Engineer: The target is holo-[acyl-carrier-protein] synthase, with this sequence: MIVGTGTDLTEIDRIANSIERFGERFLQRIYTAGEIHYCLKKKNSAESLAARFAAKEAGAKALGTGIAKGVSWQEIEVTHLPGGRPAVRFHGRAAERAAAMGVTSSHLSLSHSRAMAIATVILESH

The starting design is a 91-residue minibinder: PLTEEQEDKLLDLAYGMIVKYGITEEDAEEAAENGFASPNQSPENMDIDDVIAQLADILPDEEDLLARLRSDSRAWGRYMLRLFRRIYARR

Co-folded model of the target and the binder:
């Protein structure tokens, strides 16, 4: 049974501009060390970081909290399954919320155009 | 005085607004001087009530401030300006 869904869009140039203006301080506030490490190895790091920003927003919407009520940016982490497929992982207060909702499976899909990144999160309870 | 956790959460909110709404320091300066006569400074029109709700989560004891930010867009603009300048000062 689906117990939560969320979708969000992020403009890639806003991520690029934030990196240029604020540098590592911006990255360390929003992203985990693992996300930063993975994305900065990519040729278009702003695109990969924008997708993960969208995934965090989408995950927060799926939890019903937004990035609020104790849920922070880094508590919604994009990781990778064997074979490289992206996945979402919840930590801290986000994990507590997911457990309270009875979430047993989470699904993440990412895509982008030249200007925008999109993420969709679906949370299931079995 | 703000706790370290409250300051960290305010910074997270500010970075989020910059990405989510495209809000710049120039937008905050305009709001501080003129209020929100026109939301053309952000391509996605900021949801002020949602931002104030997030501030209320961070600053639960600041009911008078939050009420003022909700009712006076120049006060909102001045508060956002302080947050953005805090980000720039920590460069």
């Amino acid at each position: 049974m689906i117990v939560g869904t969320g979708t969000d869009l992020t403009e890639i140039d806003r991520i690029a501009n934030s990196i240029e203006r604020f540098g590592e301080r911006f990255l360390q506030r929003i992203y985990t060390a693992g996300e930063i490490h993975y994305c900065l190895k990519k040729k278009n790091s702003a695109e990969s970081l924008a997708a993960r920003f969208a995934a965090k927003e989408a995950g927060a919407k799926a939890l019903g909290t937004g990035i609020a009520k104790g849920v922070s940016w880094q508590e919604i982490e994009v990781t990778h399954l064997p074979g490289g497929r992206p996945a979402v992982r919840f930590h801290g207060r986000a994990a507590e919320r997911a457990a309270a909702m009875g979430v047993t499976s989470s699904h993440l899909s990412l895509s982008h155009s030249r200007a925008m990144a999109i993420a969709t999160v679906i949370l299931e309870s079995h | 005085p703000l706790t370290e956790e409250q300051e960290d959460k305010l910074l997270d909110l500010a970075y989020g607004m910059i990405v989510k709404y495209g809000i710049t320091e120039e937008d905050a300066e305009e709001a501080a001087e003129n209020g929100f006569a026109s939301p053309n400074q952000s391509p996605e029109n900021m949801d002020i009530d949602d931002v104030i709700a997030q501030l209320a989560d961070i600053l639960p004891d600041e009911e008078d401030l939050l009420a003022r930010l909700r009712s006076d867009s120049r006060a909102w603009g001045r508060y956002m300006l302080r947050l953005f300048r805090r980000i720039y000062a920590r460069r």

How does it sit on the target?

Analyst: All structures and binding changes here are computed predictions, not laboratory measurements. The binder leans mainly on helix 1. Its Tyr15 lies against target Phe22, Phe26 and Arg29, Ile18 meets target Phe22, and Val19 nestles among target Ile15, Phe26 and Phe53. Binder Asp8 and Asp12 form salt bridges with target Arg29. From helix 5, binder Ile87, Tyr88 and Arg90 cover target Arg21, Phe22 and Arg25.

Engineer: What happens with V19Y, K20Q and Y88Q together?

Analyst: They are expected to hurt badly. Binder Val19 occupies a hydrophobic pocket that may be too tight for tyrosine, Lys20 has a backbone hydrogen bond with target Arg14, and Tyr88 rests on target Arg21 and Phe22. The candidate has no reliable placement, and the blame cannot be divided.

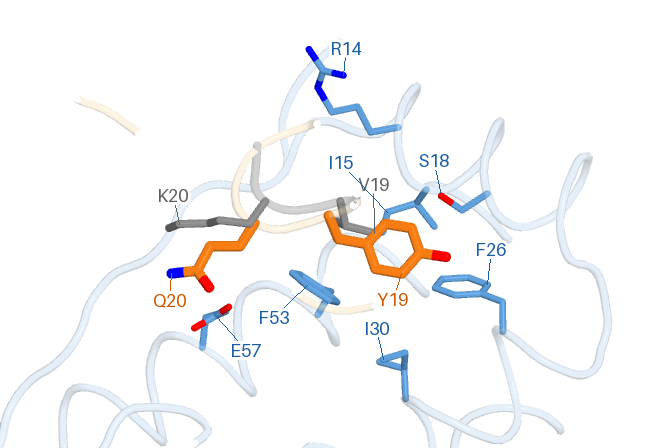
Binder edits V19Y and K20Q near target Arg14, Ile15, Phe26 and Phe53, with old side chains gray, new ones orange and target residues blue. In every panel, a dashed line is a polar contact in that particular model; the description keeps to bonds found in a majority of the models.

Engineer: And Y15E alone?

Analyst: It is predicted to be severely damaging. The binder's tyrosine covers target Phe22 and Phe26 and hydrogen-bonds to target Arg25. With glutamate, no trustworthy complex emerges. Burying a charge against aromatic rings probably costs more than the nearby arginines can repay.

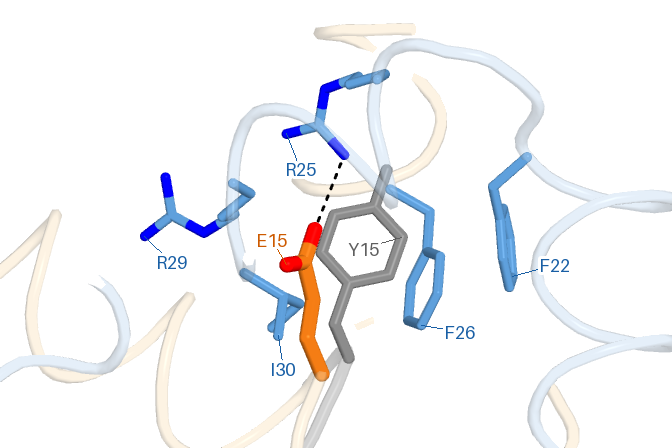
Y15E beside target Phe22, Arg25, Phe26 and Arg29.

Engineer: How about Y15F, I18Y and K20Y?

Analyst: That candidate is far inferior by the score. It removes the hydroxyl of binder Tyr15 and puts large rings at positions facing target Phe22 and Arg14. Crowding is plausible, but the docking is too uncertain to show it.

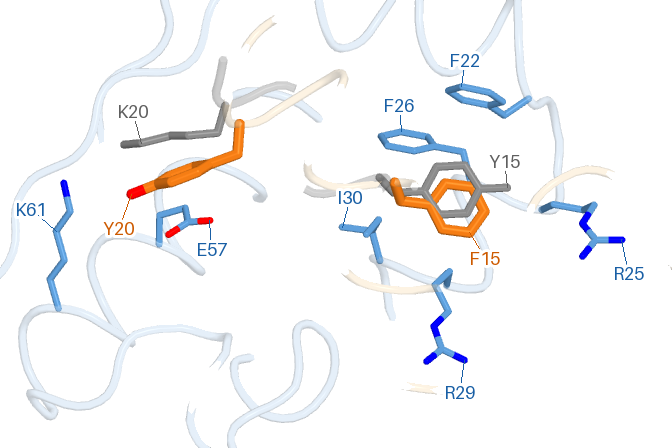
Y15F and K20Y with target Phe22, Phe26, Glu57 and Lys61.

Engineer: What do V19H and Y88E do?

Analyst: The pair is expected to hurt greatly. A polar ring replaces the valine beside target Ile15 and Phe53, and an acid replaces the tyrosine on target Arg21 and Phe22. Either could disturb hydrophobic packing, and the new contacts cannot be read with confidence.

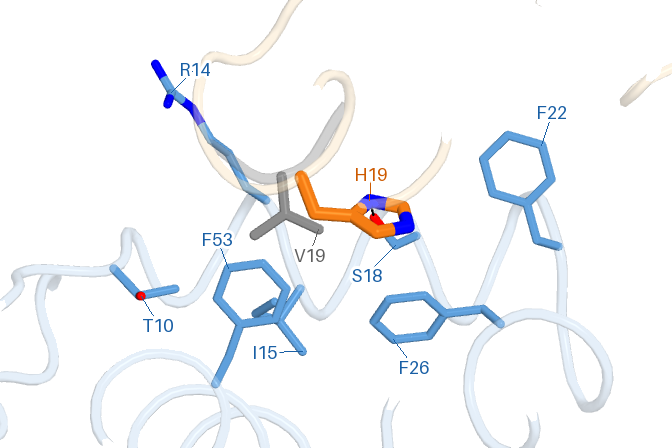
V19H among target Arg14, Ile15, Phe26 and Phe53.

Engineer: And D8N with Y15L?

Analyst: They are predicted to be tolerated, with no real change, so the start remains the best design so far. Binder Asn8 still touches target Arg29 without the salt bridge. Binder Leu15 loses the hydrogen bond to target Arg25 but still covers target Phe22, Phe26 and Arg29, suggesting that hydrophobic coverage matters more here than aromaticity.

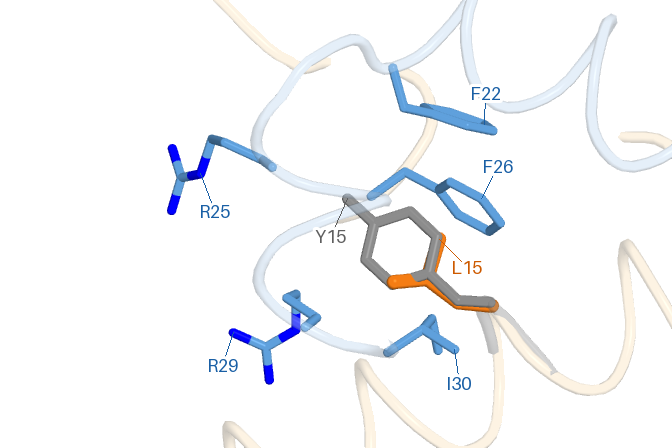
Y15L with target Phe22, Arg25, Phe26 and Arg29.

Engineer: What about V19K by itself?

Analyst: By the score it is far inferior. Valine's fit against target Ile15, Phe26 and Phe53 gives way to a complex with no dependable arrangement. This lone edit suggests that the pocket cannot accommodate a long, charged side chain.

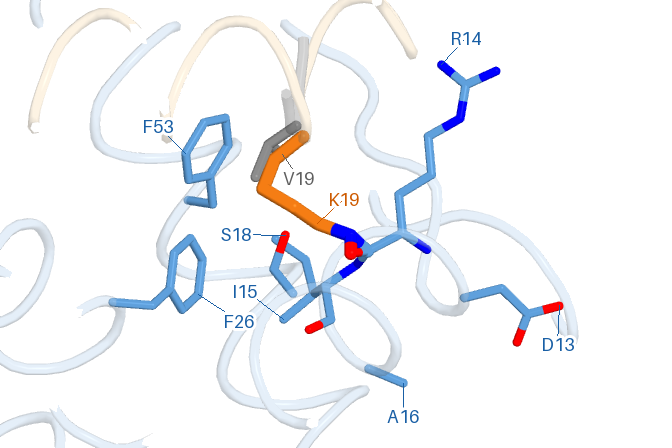
V19K near target Arg14, Ile15, Phe26 and Phe53.

Engineer: And K9V with V19D?

Analyst: These are predicted to be highly damaging. Replacing binder Lys9 removes a positive charge near target Arg93, which sounds useful, but Asp19 brings a carboxylate to the valine's oily site. I suspect the latter, though the edits are not separated and the binder's position is uncertain.

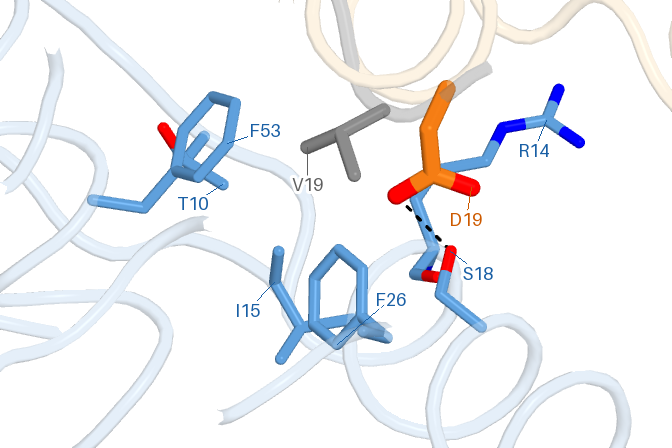
V19D near target Ile15, Phe26 and Phe53.

Engineer: At the other end of the binder, what about Y88E and R91E?

Analyst: The candidate is about level by the score and is not kept. Binder Glu88 trades tyrosine's packing for a salt bridge with target Arg21, and Glu91 settles against target Arg25, which Arg91 only grazes. Binder Glu25 also pairs with target Arg21. These gains may offset the lost ring, which points to V19H as the likelier problem in the earlier pairing with Y88E.

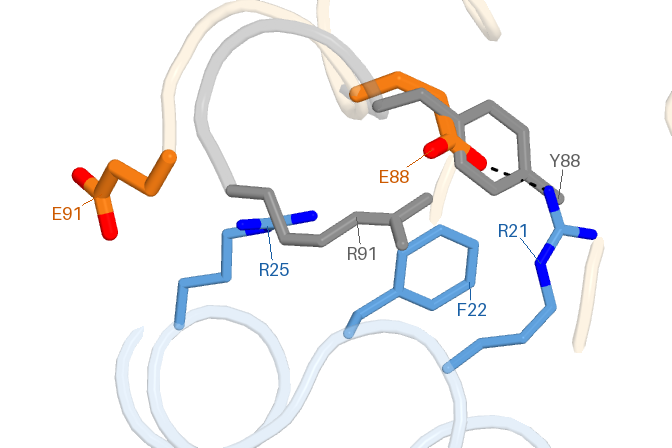
Y88E and R91E with target Arg21, Phe22 and Arg25.

Engineer: How does A89P fare?

Analyst: It is predicted to be neutral and is not carried forward. Binder Ala89 has no lasting target contact, whereas proline touches target Arg25. Proline often disrupts helices, but so near the end of helix 5 it may have little to disrupt.

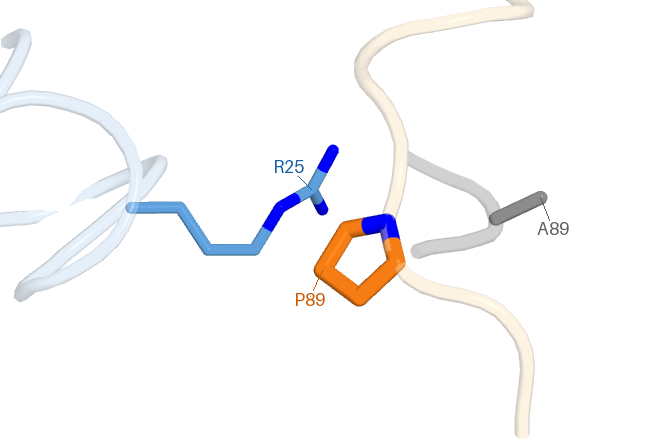
A89P beside target Arg25.

Engineer: And D12E with G22K?

Analyst: They are expected to hurt. Binder Asp12 pairs with target Arg29 and touches target Trp73, while Gly22 sits in a loop just brushing target Arg14. The longer acid might fit poorly, or the loop might need glycine's flexibility. Without a credible new pose, both remain possible.

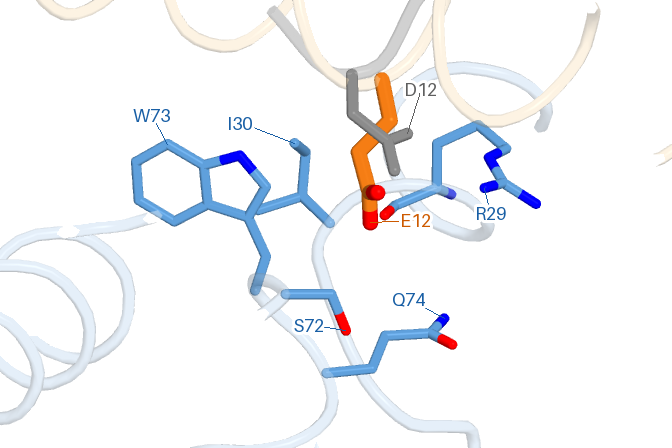
D12E near target Arg29, Ile30 and Trp73.

Engineer: What does Y88F do alone?

Analyst: It is predicted to be advantageous, and this becomes the best design so far. Binder Phe88 keeps the packing on target Arg21 and Phe22 and gives up tyrosine's hydrogen bond to that arginine. Perhaps the hydroxyl costs more to strip of water than its bond returns, though the contacts alone do not explain the gain.

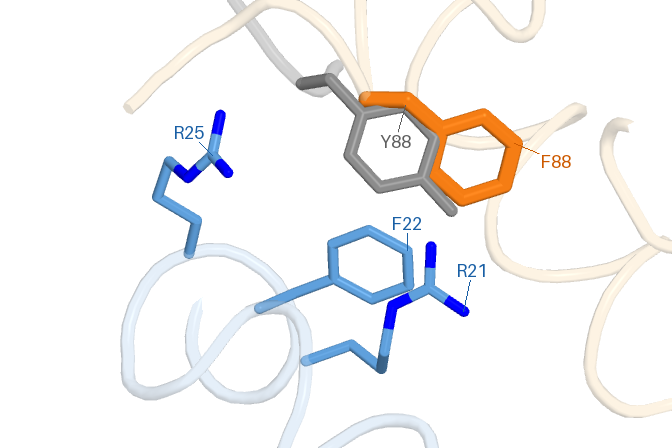
Y88F with target Arg21, Phe22 and Arg25.

Engineer: On that design, what about D8N and I87A?

Analyst: This candidate is superior by the score, so both edits stay. Binder Asn8 rests on target Arg29 in place of the salt bridge. The smaller Ala87 still reaches target Phe22 and makes a backbone hydrogen bond with target Arg25. Target Arg21 gains a salt bridge from binder Glu25 and a backbone hydrogen bond with binder Phe88. Helix 5 may seat more closely, but neither edit can take sole credit.

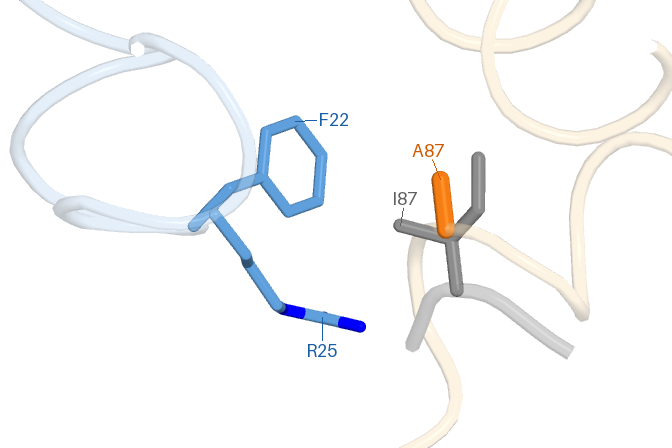
I87A beside target Phe22 and Arg25.

Engineer: And A28L, Q41L and R90S?

Analyst: Together they are expected to help, and all join the best design so far. Binder Ser90 hydrogen-bonds to target Arg25, where Arg90 holds a like charge near target Arg21. Neither leucine has a steady target contact, though binder Gln54 now meets target Ile67 and binder Asp57 bonds to the backbone of target Gly70. Relief of repulsion is plausible, but the leucines could contribute indirectly.

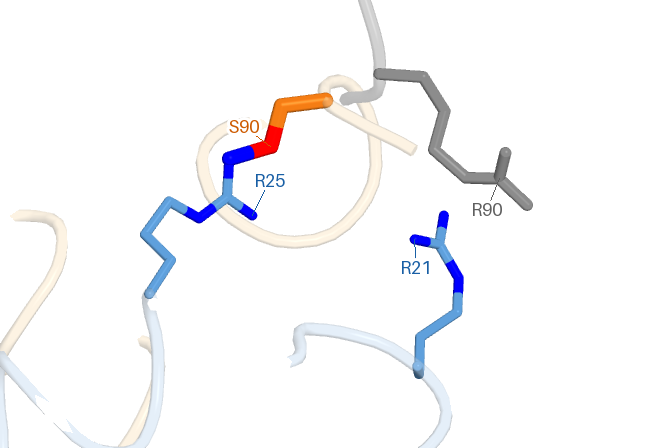
R90S with target Arg21 and Arg25.

Engineer: What happens with E25F?

Analyst: It is inferior by the score. Binder Glu25, on helix 2, forms a salt bridge with target Arg21, which phenylalanine hardly reaches. Other contacts shift too, including the loss of binder Ala87's packing on target Phe22. The charge pair appears to be worth keeping.

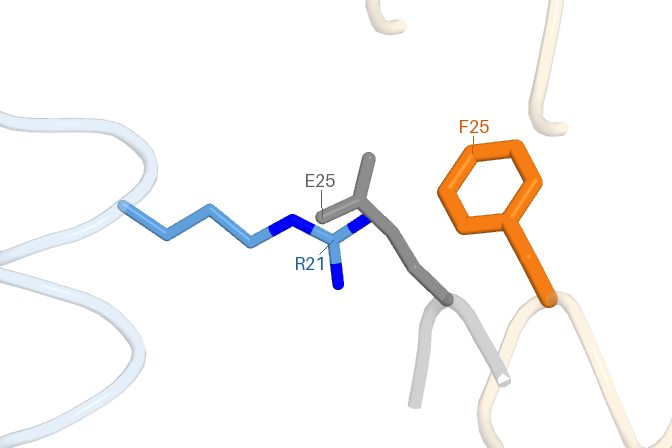
E25F beside target Arg21.

Engineer: And Y15V with D57Q?

Analyst: They are predicted to be very damaging. Binder Val15 retains target Phe26, Arg29 and Ile30 but no longer reaches Phe22 or Arg25. Binder Gln57 loses aspartate's hydrogen bonds to the backbone of target Lys69 and Gly70. Separate patches suffer at once, so either edit could dominate.

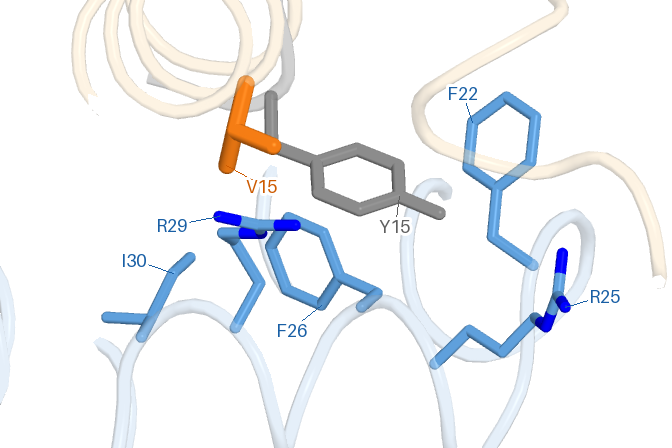
Y15V with target Phe22, Arg25, Phe26, Arg29 and Ile30.

Engineer: How about D12Q and A87L?

Analyst: That combination is expected to hurt. Binder Gln12 touches target Arg29 and Trp73 but exchanges the salt bridge for a hydrogen bond to that arginine's backbone. Binder Leu87 loses alanine's hold on target Phe22 and Arg25, and binder Glu25 parts from target Arg21. Lost charge pairing and added bulk could both matter.

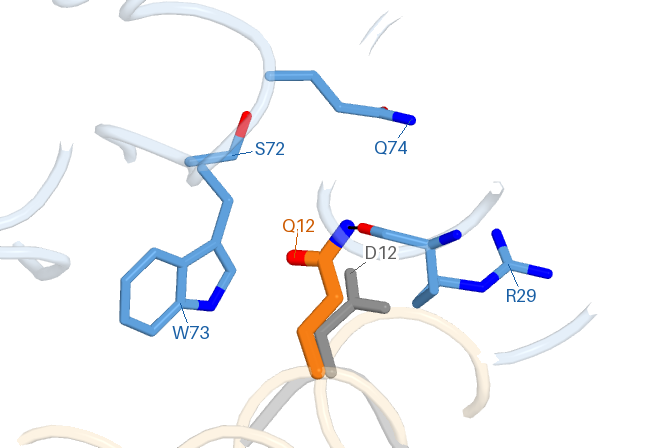
D12Q near target Arg29 and Trp73.

Engineer: What about Y15F with G16R?

Analyst: The result is inferior by the score. Binder Phe15 keeps tyrosine's packing without its hydrogen bond to target Arg25. Binder Arg16 pairs with target Glu57 and lies against target Ile67 and Trp73, where glycine makes almost no contact. However, binder Glu25 loses target Arg21 and binder Ala87 loses target Phe22, so the new contacts may come at the expense of the existing fit.

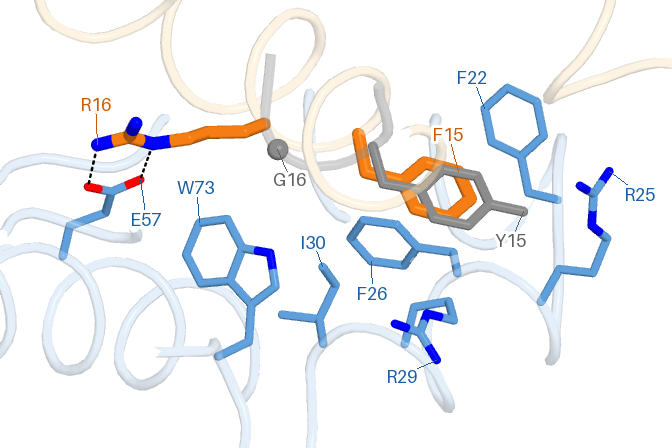
Y15F and G16R with target Phe22, Arg25, Glu57 and Trp73.

Engineer: And G22D?

Analyst: It is predicted to be strongly damaging. Binder Asp22 presses against target Arg14, which glycine only skims, but forms no salt bridge, and binder Phe88 loses its backbone hydrogen bond with target Arg21. These shifts hardly explain so large an effect. Glycine may allow a loop shape that other residues resist, which would also fit the candidate containing G22K.

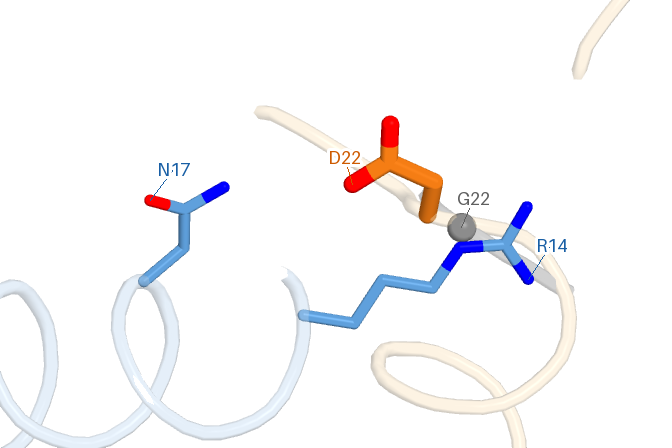
G22D near target Arg14 and Asn17.

Engineer: Which design is best overall?

Analyst: The one carrying D8N, A28L, Q41L, I87A, Y88F and R90S. It is far superior to the start by the score, and its interface is predicted with confidence.

Its sequence is: PLTEEQENKLLDLAYGMIVKYGITEEDLEEAAENGFASPNLSPENMDIDDVIAQLADILPDEEDLLARLRSDSRAWGRYMLRLFRRAFASR

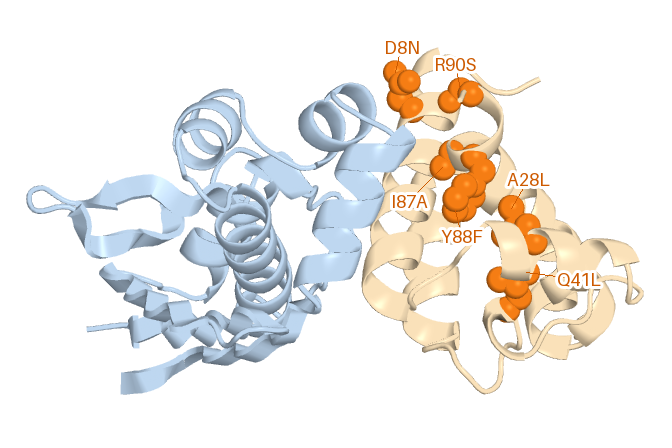
The whole final complex, with the target pale blue, the binder pale orange and side chains that differ from the start as orange spheres.

Engineer: So what does this target want from a binder?

Analyst: The predictions favor a hydrophobic core on helix 1. Binder position 19 suits a compact nonpolar residue, here valine, against target Ile15, Phe26 and Phe53. Binder position 15, alongside Ile18, needs enough hydrophobic reach to cover target Phe22 and Phe26. Tyrosine provides it, and leucine is tolerated in the company of D8N. On helix 5, phenylalanine is favored at 88, with small residues at 87 and 90 supported only as parts of combined edits.

Around that core, the favored design pairs binder Asp12 with target Arg29, binder Glu25 with target Arg21, and binder Asp57 with the backbone of target Lys69 and Gly70. The predictions argue against charge at binder positions 15 and 19, replacing Gly22 and trading Glu25 for an aromatic ring, and more tentatively against bulky polar rings at 19.